The starting design is a 63-residue minibinder that lays its first two helices against a PepSY domain-containing protein from Acidobacteriota. All structures and outcomes described here are computed, and no binding was measured.

Target sequence: MTMRLSTLALSSAIALAAHAASNVVPTPTRSACRATLSQADARLLAAATPNARAFQQNLHASLSTAIERSNATNVAVRVQATTPDHGKQEVGVYTVNLRSGRVTDDDQEPADDRETGAVRQRLIAKHCH

Starting binder sequence: MARKLTKREEKQIEFAVKVLFDEADNGRDVDGVLSFMADLAEANPAYIPKMGEYIEIFAKERA

Structure prediction before any mutation:
């Protein structure tokens, strides 16, 4: 009777330290702070609106975003909230100006607040390092 | 000047009030939905009178 010792341990949890595989520390570049935000930045801003945060924080919702329309200057982002007990709810469709980072609602009225603005400043700073 | 509610925001109030009554009817904790309503009202005070409207509607339906 032969006992087989299975010692197969395939561990591929390689943290992508090589992801930062820059062999050169780049010199900081001073640049004009006129960066245009990306579509990914627009999705983050739309998910940081007060209504989106209210769903996430108080109703334990998972937020999802989808680009509904876009051009060089504006991105319309649909935000939905999936609640554990009350299904999927519409949060809104938010238009994000890629140059300013301002966010407006369906009626073209401001939809950003102070916390949305904090996210905006972080995203702008990332582009302007 | 208070921002007008969008059609979606009015639906969010209707949803919140429905959840409030459902949770109360089942003896569940309403703190989450009350905090949700409070956060909406903080973001836009125009939510407050609309919440009152839906509370009255749902209360009448249950009489």
């Amino acid at each position: 009777m032969t006992m087989r010792l299975s010692t197969l341990a395939l561990s591929s949890a390689i943290a992508l330290a090589a992801h930062a595989a820059s062999n050169v520390v780049p010199t900081p570049t001073r640049s004009a702070c006129r960066a245009t935000l990306s579509q990914a930045d627009a999705r983050l801003l739309a998910a940081a609106t007060p209504n989106a945060r209210a769903f996430q924080q108080n109703l334990h919702a998972s937020l999802s975003t989808a680009i509904e329309r876009s051009n060089a200057t504006n991105v319309a982002v649909r935000v939905q909230a999936t609640t554990p007990d009350h299904g999927k709810q519409e949060v809104g469709v938010y238009t994000v100006n890629l140059r300013s980072g301002r966010v407006t609602d369906d009626d073209q009225e401001p939809a950003d607040d102070r916390e949305t603005g904090a996210v905006r400043q972080r995203l702008i700073a990332k582009h302007c390092h | 000047m208070a921002r007008k509610l969008t059609k979606r925001e009015e639906k969010q109030i209707e949803f919140a009030v429905k959840v409030l009554f459902d949770e109360a009817d089942n003896g569940r904790d309403v703190d989450g939905v009350l905090s949700f309503m409070a956060d909406l009202a903080e973001a836009n005070p125009a939510y407050i009178p609309k919440m009152g409207e839906y509370i009255e509607i749902f209360a009448k339906e249950r009489a």

At the centre of the interface, binder F15 and F36 both rest on target F55 and L59. Along the first helix, binder Q12 hydrogen-bonds to target N51 and to the strand backbone at E90 and V91, while binder V19 touches target H86. Near the binder's N-terminus, R3 and R8 form salt bridges with target D105 and D106, respectively. On the second helix, binder S35 and D39 meet target N58, and binder L40 and A43 lie against target N51 and P50. The third helix contributes Y47, which hydrogen-bonds to target N51.

Each variant is made from, and compared with, the current lead, which is initially the starting design.

## Variant 1: S35T+Y47F

The model predicts that S35T+Y47F weakens the interface. In the second helix, threonine lies against target N58 much as serine does. In the third, phenylalanine lacks the tyrosine hydroxyl, and the hydrogen bond to target N51 disappears. The binder also shifts on the target, so the cost cannot be assigned to either mutation alone.

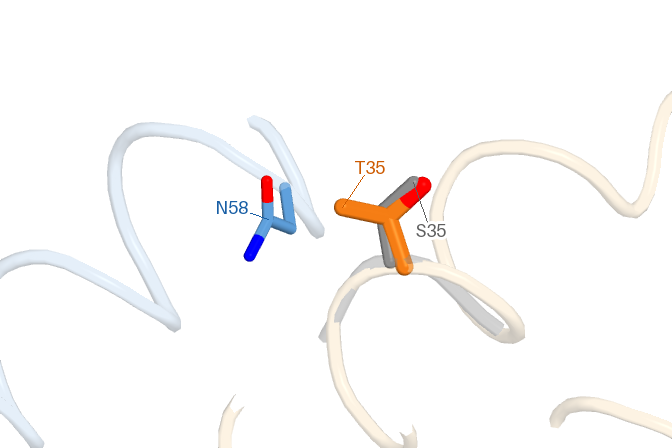
S35T beside target N58, with the old side chain in gray, the new one in orange and target residues in blue. Throughout, dashed lines are the polar contacts of just the one model drawn; the description keeps to bonds found in a majority of the models.

## Variant 2: R3Q

Relative to the current lead, R3Q is predicted to be the weaker binder. From the N-terminal loop, the arginine pairs with target D105, touches E109 and hydrogen-bonds to the backbone of P110. Glutamine keeps none of these contacts, and the pose shifts. A neutral side chain plausibly offers less to this acidic stretch of the target.

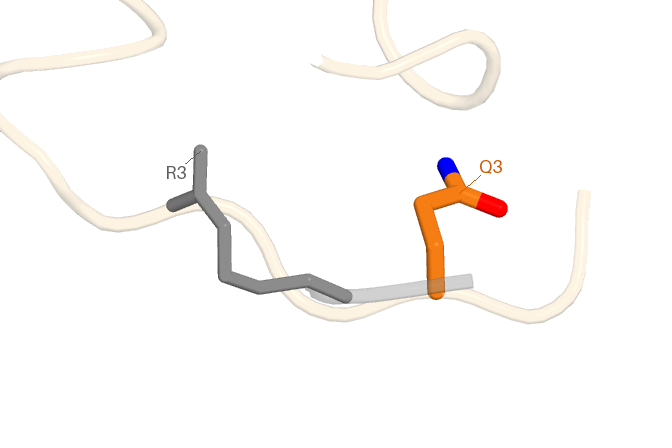
R3Q, with the old binder laid onto the new pose and no target residue near enough to draw.

## Variant 3: Q12W+F15A

Q12W+F15A is predicted to reduce affinity sharply. The model cannot place this variant on the target with confidence. Tryptophan is much bulkier than glutamine and cannot reproduce its hydrogen bonds to target N51, E90 and V91, while alanine removes the ring that covers target F55, L59, H86 and Q89. Either change to the first helix could be responsible.

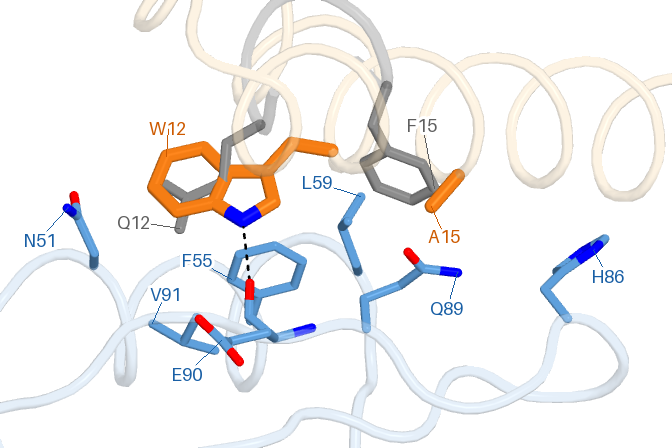
Q12W+F15A with target N51, F55, L59, H86 and the Q89–V91 strand.

## Variant 4: R8D+V19S

For R8D+V19S, the model predicts severely impaired binding. Again no reliable binding position emerges. Aspartate puts a negative charge where arginine pairs with target D106, and serine replaces the nonpolar side chain that meets target H86. Charge repulsion is a reasonable explanation, although the two mutations are not separated here.

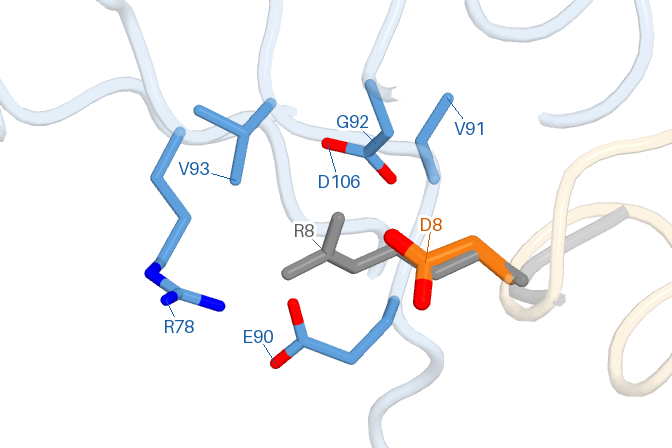
R8D laid onto the earlier design's pose, with target R78, E90–V93 and D106.

## Variant 5: R3P

Set against the current lead, R3P is predicted to be weaker. Like glutamine, proline is uncharged and makes no lasting contact in place of the arginine's links to target D105, E109 and P110. Further along the binder, Q12 loses its hydrogen bond to the backbone of target V91, as it also does with R3Q.

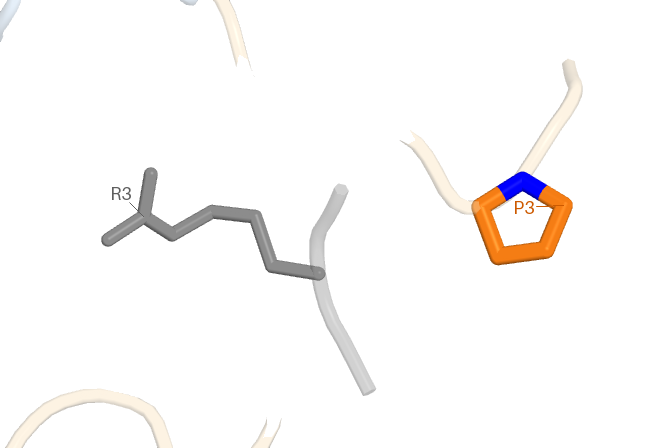
R3P, with the old binder laid onto the new pose and no target residue within drawing range.

## Variant 6: R8K+V19Y

With R8K+V19Y, the binder is expected to hold the target more loosely. Lysine preserves the salt bridge with target D106 but gives up the arginine's packing against G92 and V93. Tyrosine reaches beyond target H86 to L59 and T83, yet binder Q12 loses touch with target F55, and binder Y47 with target N51. The wider reach at position 19 does not appear to offset these losses.

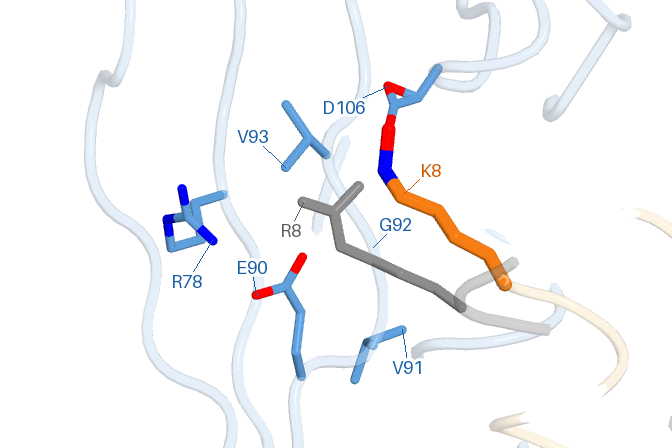
R8K with target R78, E90–V93 and D106.

## Variant 7: G32D

The model indicates that G32D strengthens the interface. The glycine, in the second helix, only grazes target N58 and L59. Aspartate extends to target H60 and hydrogen-bonds with it, a suitable pairing of a carboxylate with an imidazole. The gain probably comes from adding this bond where there is no side chain to sacrifice. G32D is carried forward and becomes the current lead.

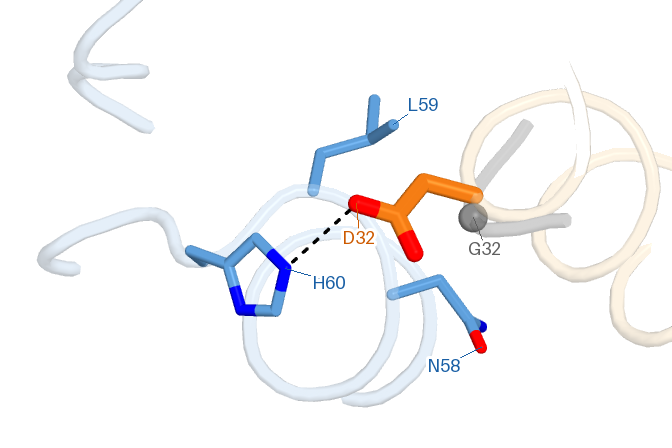
G32D with target N58, L59 and H60.

## Variant 8: L40I

Compared with the new lead, L40I is predicted to bind less well. Leucine and isoleucine both lie against target N51 from the second helix, so the contacts do not explain the difference.

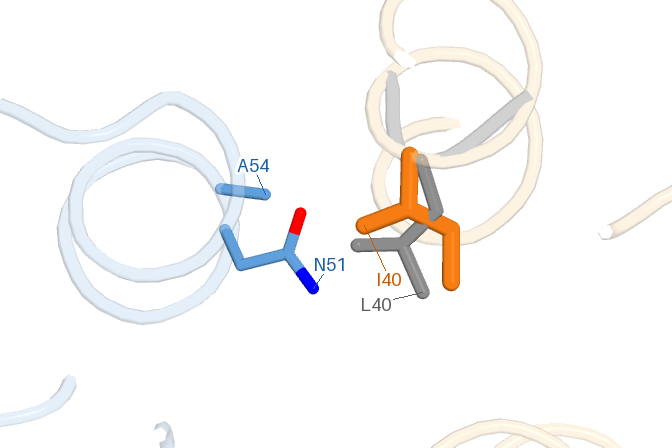
L40I, with the old binder laid onto the new pose, beside target N51 and A54.

## Variant 9: R8E

The prediction classes R8E as strongly affinity-reducing. In the current lead, R8 forms salt bridges with both target E90 and D106 and lies along G92 and V93, despite the nearby positive charge of target R78. With glutamate, the binder adopts a different pose, in which position 8 pairs with target R53. This single mutation suggests that the two acidic partners at the original site disfavor a negative charge.

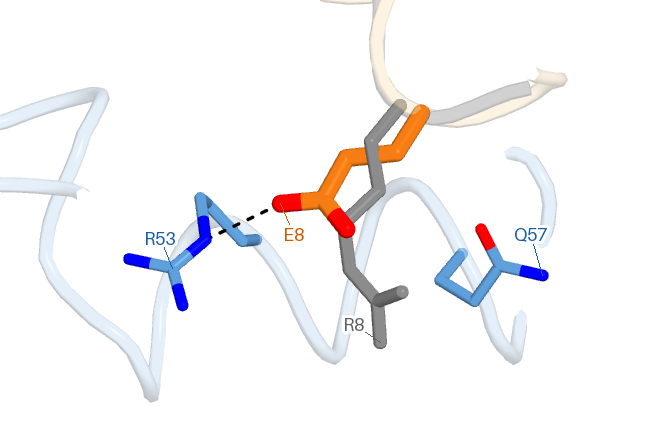
R8E, with the old binder laid onto the new pose, beside target R53 and Q57.

## Variant 10: L40N

The computed result for L40N is greatly impaired binding. The shorter, polar asparagine hardly reaches target N51, and the binder shifts. Binder F15 comes away from target L59, and binder A43 from target P50, although some contacts form elsewhere. Position 40 seems to need nonpolar bulk to seat the helix, even though its partner is a polar residue.

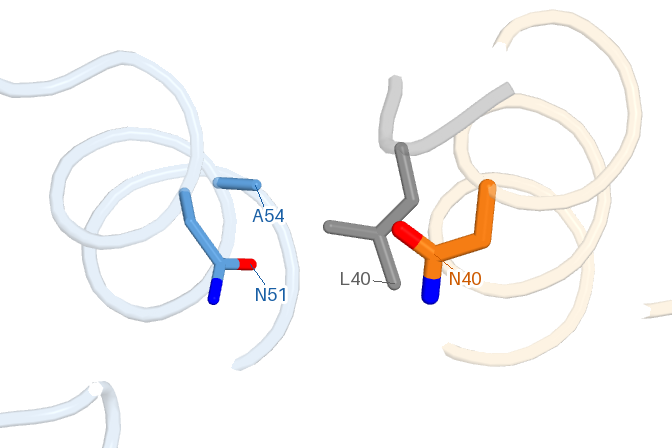
L40N with target N51 and A54.

## Variant 11: R8N+D32T

R8N+D32T comes out far weaker than the current lead in the prediction. Asparagine merely brushes target E90, V91 and G92, and the salt bridges are gone. Threonine loses the hydrogen bond to target H60 and makes only marginal contact with N58 and L59. Two polar attachments are removed together, so their shares of the loss are unknown.

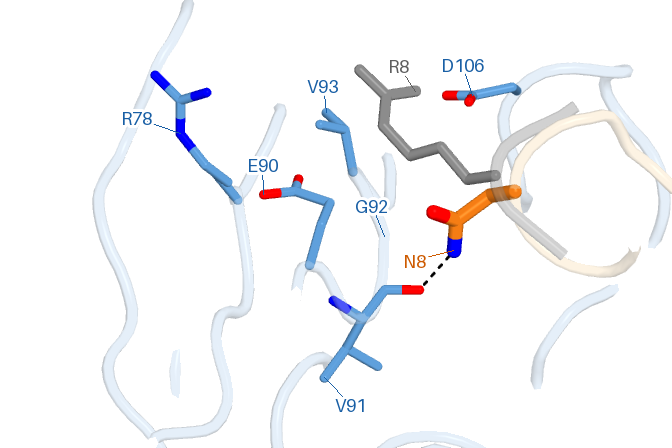
R8N with target R78, E90–V93 and D106.

## Variant 12: F15L+F36H

Once F15L+F36H is introduced, the binder is expected to grip the target much more loosely. The model finds no dependable placement for it. In the lead, both phenylalanines cover target F55 and L59, with F36 also reaching A54 and N58. Leucine is smaller and histidine more polar, so together they probably match this hydrophobic patch poorly.

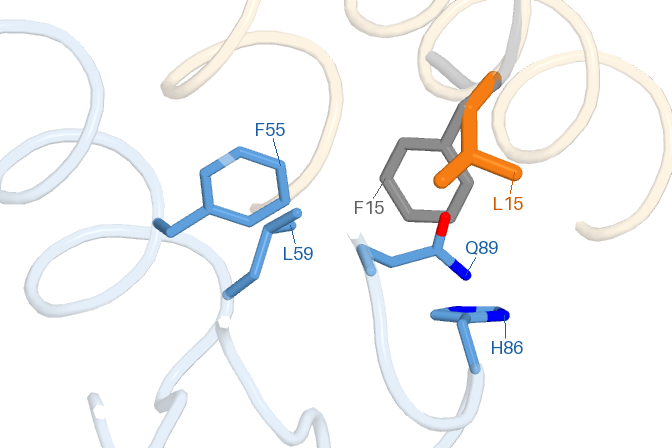
F15L laid onto the earlier design's pose, with target F55, L59, H86 and Q89.

## Variant 13: S35T+D39N

According to the model, S35T+D39N weakens the interface substantially. Threonine still touches target N58, and asparagine still hydrogen-bonds to it. The only contact lost is a distant one, between binder R8 and target V93, which hardly accounts for so large an effect. S35T has now appeared in two variants predicted to be weaker, but in neither is it alone.

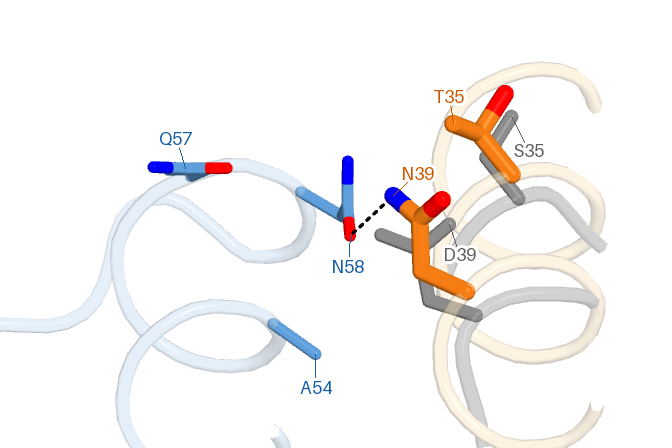
S35T+D39N with target A54, Q57 and N58.

## Variant 14: R8G

Next to the current lead, R8G is expected to be a much weaker binder. Glycine loses the salt bridges with target E90 and D106 and the packing along the strand, and binder T6 comes away from target D105. Because no negative charge is introduced, the result suggests that the arginine contributes in its own right, although glycine may also destabilize the helix.

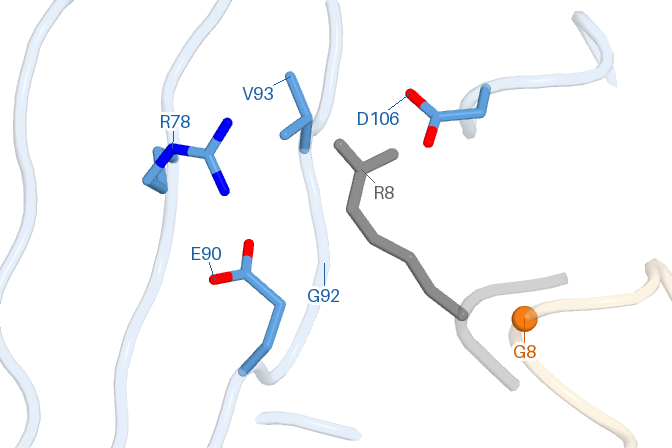
R8G with target R78, E90, G92, V93 and D106.

## Variant 15: F15N+D32S

F15N+D32S is classed as strongly affinity-reducing in the prediction. Asparagine keeps none of the ring's contacts with target F55, L59, H86 and Q89, and serine loses the bond to target H60. A new hydrogen bond from binder E9 to target N51 does not compensate. Every replacement of F15 so far accompanies a large predicted loss, though always alongside a second mutation.

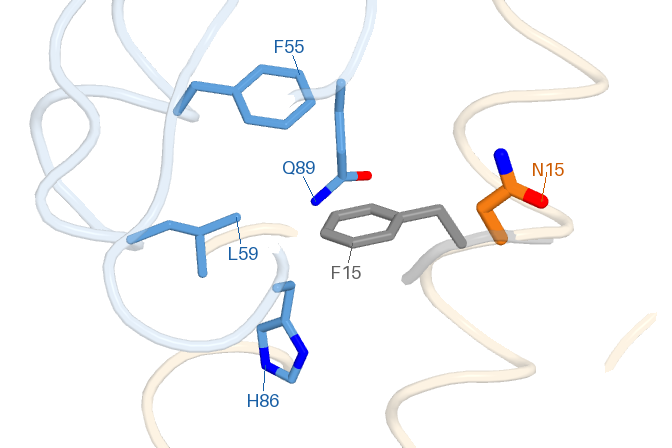
F15N with target F55, L59, H86 and Q89.

## Variant 16: E23Y

The model's prediction for E23Y is impaired binding. In the current lead, this first-helix glutamate hydrogen-bonds to target H86. Tyrosine instead leans against H86 and bonds to target D85, which also gains a salt bridge from binder R28. Meanwhile, binder T6 leaves target D105. The carboxylate may simply suit the histidine better, and the added contacts bring no net benefit.

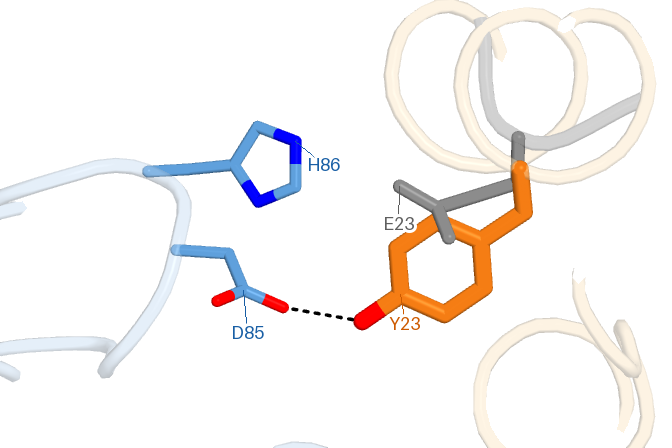
E23Y with target D85 and H86.

## Variant 17: Y47N

Y47N and the current lead are predicted to be about equivalent. The shorter asparagine loses the hydrogen bond to target N51 and finds no other steady partner. That bond therefore seems dispensable, which makes its loss a doubtful explanation for the earlier S35T+Y47F result. The lead retains Y47.

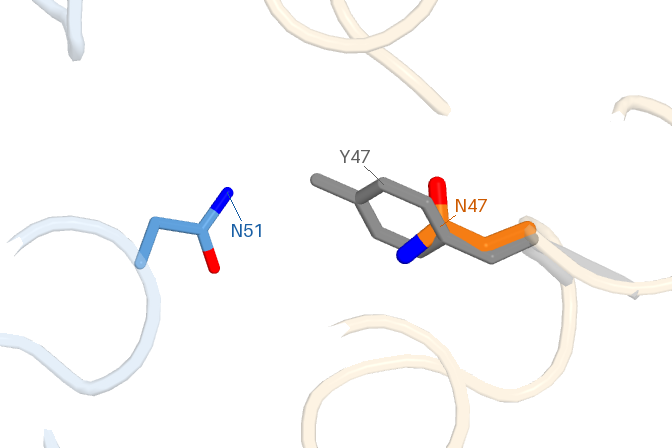
Y47N with target N51.

## Variant 18: R3K+L40I

With R3K+L40I in place, the binder is expected to grip the target more tightly. Lysine makes no persistent contact, giving up the arginine's links to target D105 and P110, and isoleucine still meets target N51. Binder R8 gains a hydrogen bond to the backbone of target V91 and moves away from the like charge of target R78, while losing its contact with V93.

This adjustment may underlie the gain. Lysine also keeps a positive charge near the target's acidic loop, unlike glutamine or proline. Since L40I alone is predicted to be weaker, the benefit presumably involves R3K, but whether it also needs isoleucine is untested. Both mutations join G32D in the current lead.

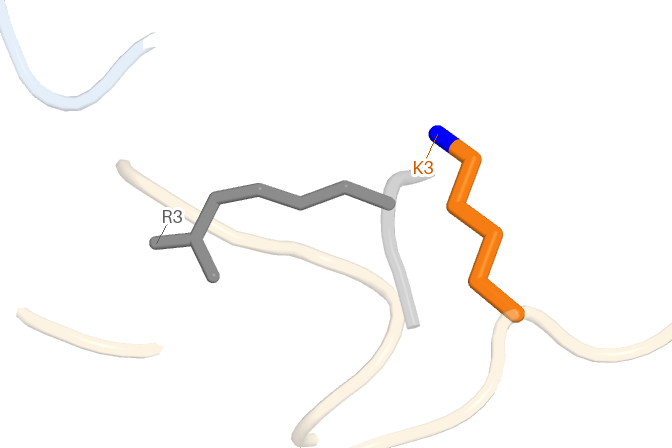
R3K, with the old binder laid onto the new pose and no target residue close enough to show.

## Variant 19: E42K

The model suggests that E42K leaves the interface essentially intact. Neither glutamate nor lysine at this second-helix position holds a contact with the target, which probably explains why the charge reversal matters so little. The mutation is not carried forward.

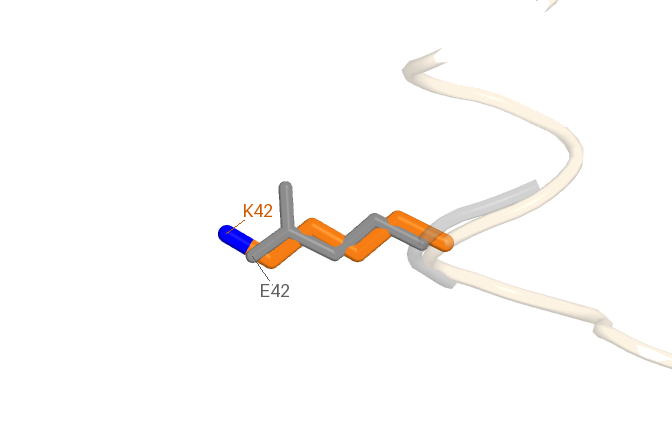
E42K, with no target residue near enough to draw.

## The final design and the target's preferences

The best design overall is R3K+G32D+L40I. It is predicted to bind far better than the starting design, and its interface is modelled with confidence.

Final binder sequence: MAKKLTKREEKQIEFAVKVLFDEADNGRDVDDVLSFMADIAEANPAYIPKMGEYIEIFAKERA

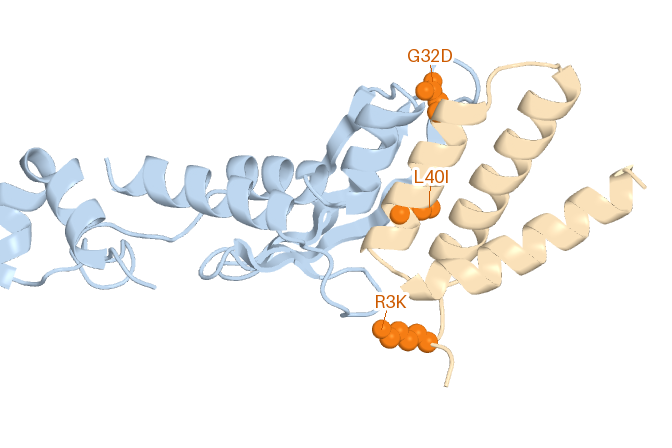
The final complex, with the target in pale blue, the binder in pale orange and the side chains that differ from the start as orange spheres.

The predictions favor a hydrophobic centre bordered by well-matched polar contacts. Binder F15 and F36 supply aromatic rings over target F55 and L59, and binder Q12 hydrogen-bonds to target N51 and the E90–V91 backbone. The evidence for keeping these three comes from paired mutations, so their individual weights are uncertain. Single mutations support arginine at binder position 8, where it reaches target D106 and the adjacent strand, and aspartate at position 32, facing target H60. They also favor glutamate over tyrosine at position 23.

Binder position 40 appears to need a hydrophobic side chain, with isoleucine favored only in combination with K3. Position 3 fares best with a positive charge, even without a steady salt bridge. S35 and D39 are best left as they are beside target N58, for reasons the contacts do not reveal, whereas positions 42 and 47 tolerate the single substitutions tried.

The predictions argue against an acidic or very small residue at position 8, a short polar one at position 40, and smaller or more polar replacements for the central phenylalanines. They also give no support to enlarging side chains merely to touch more of the target, as the tyrosine variants at positions 19 and 23 illustrate.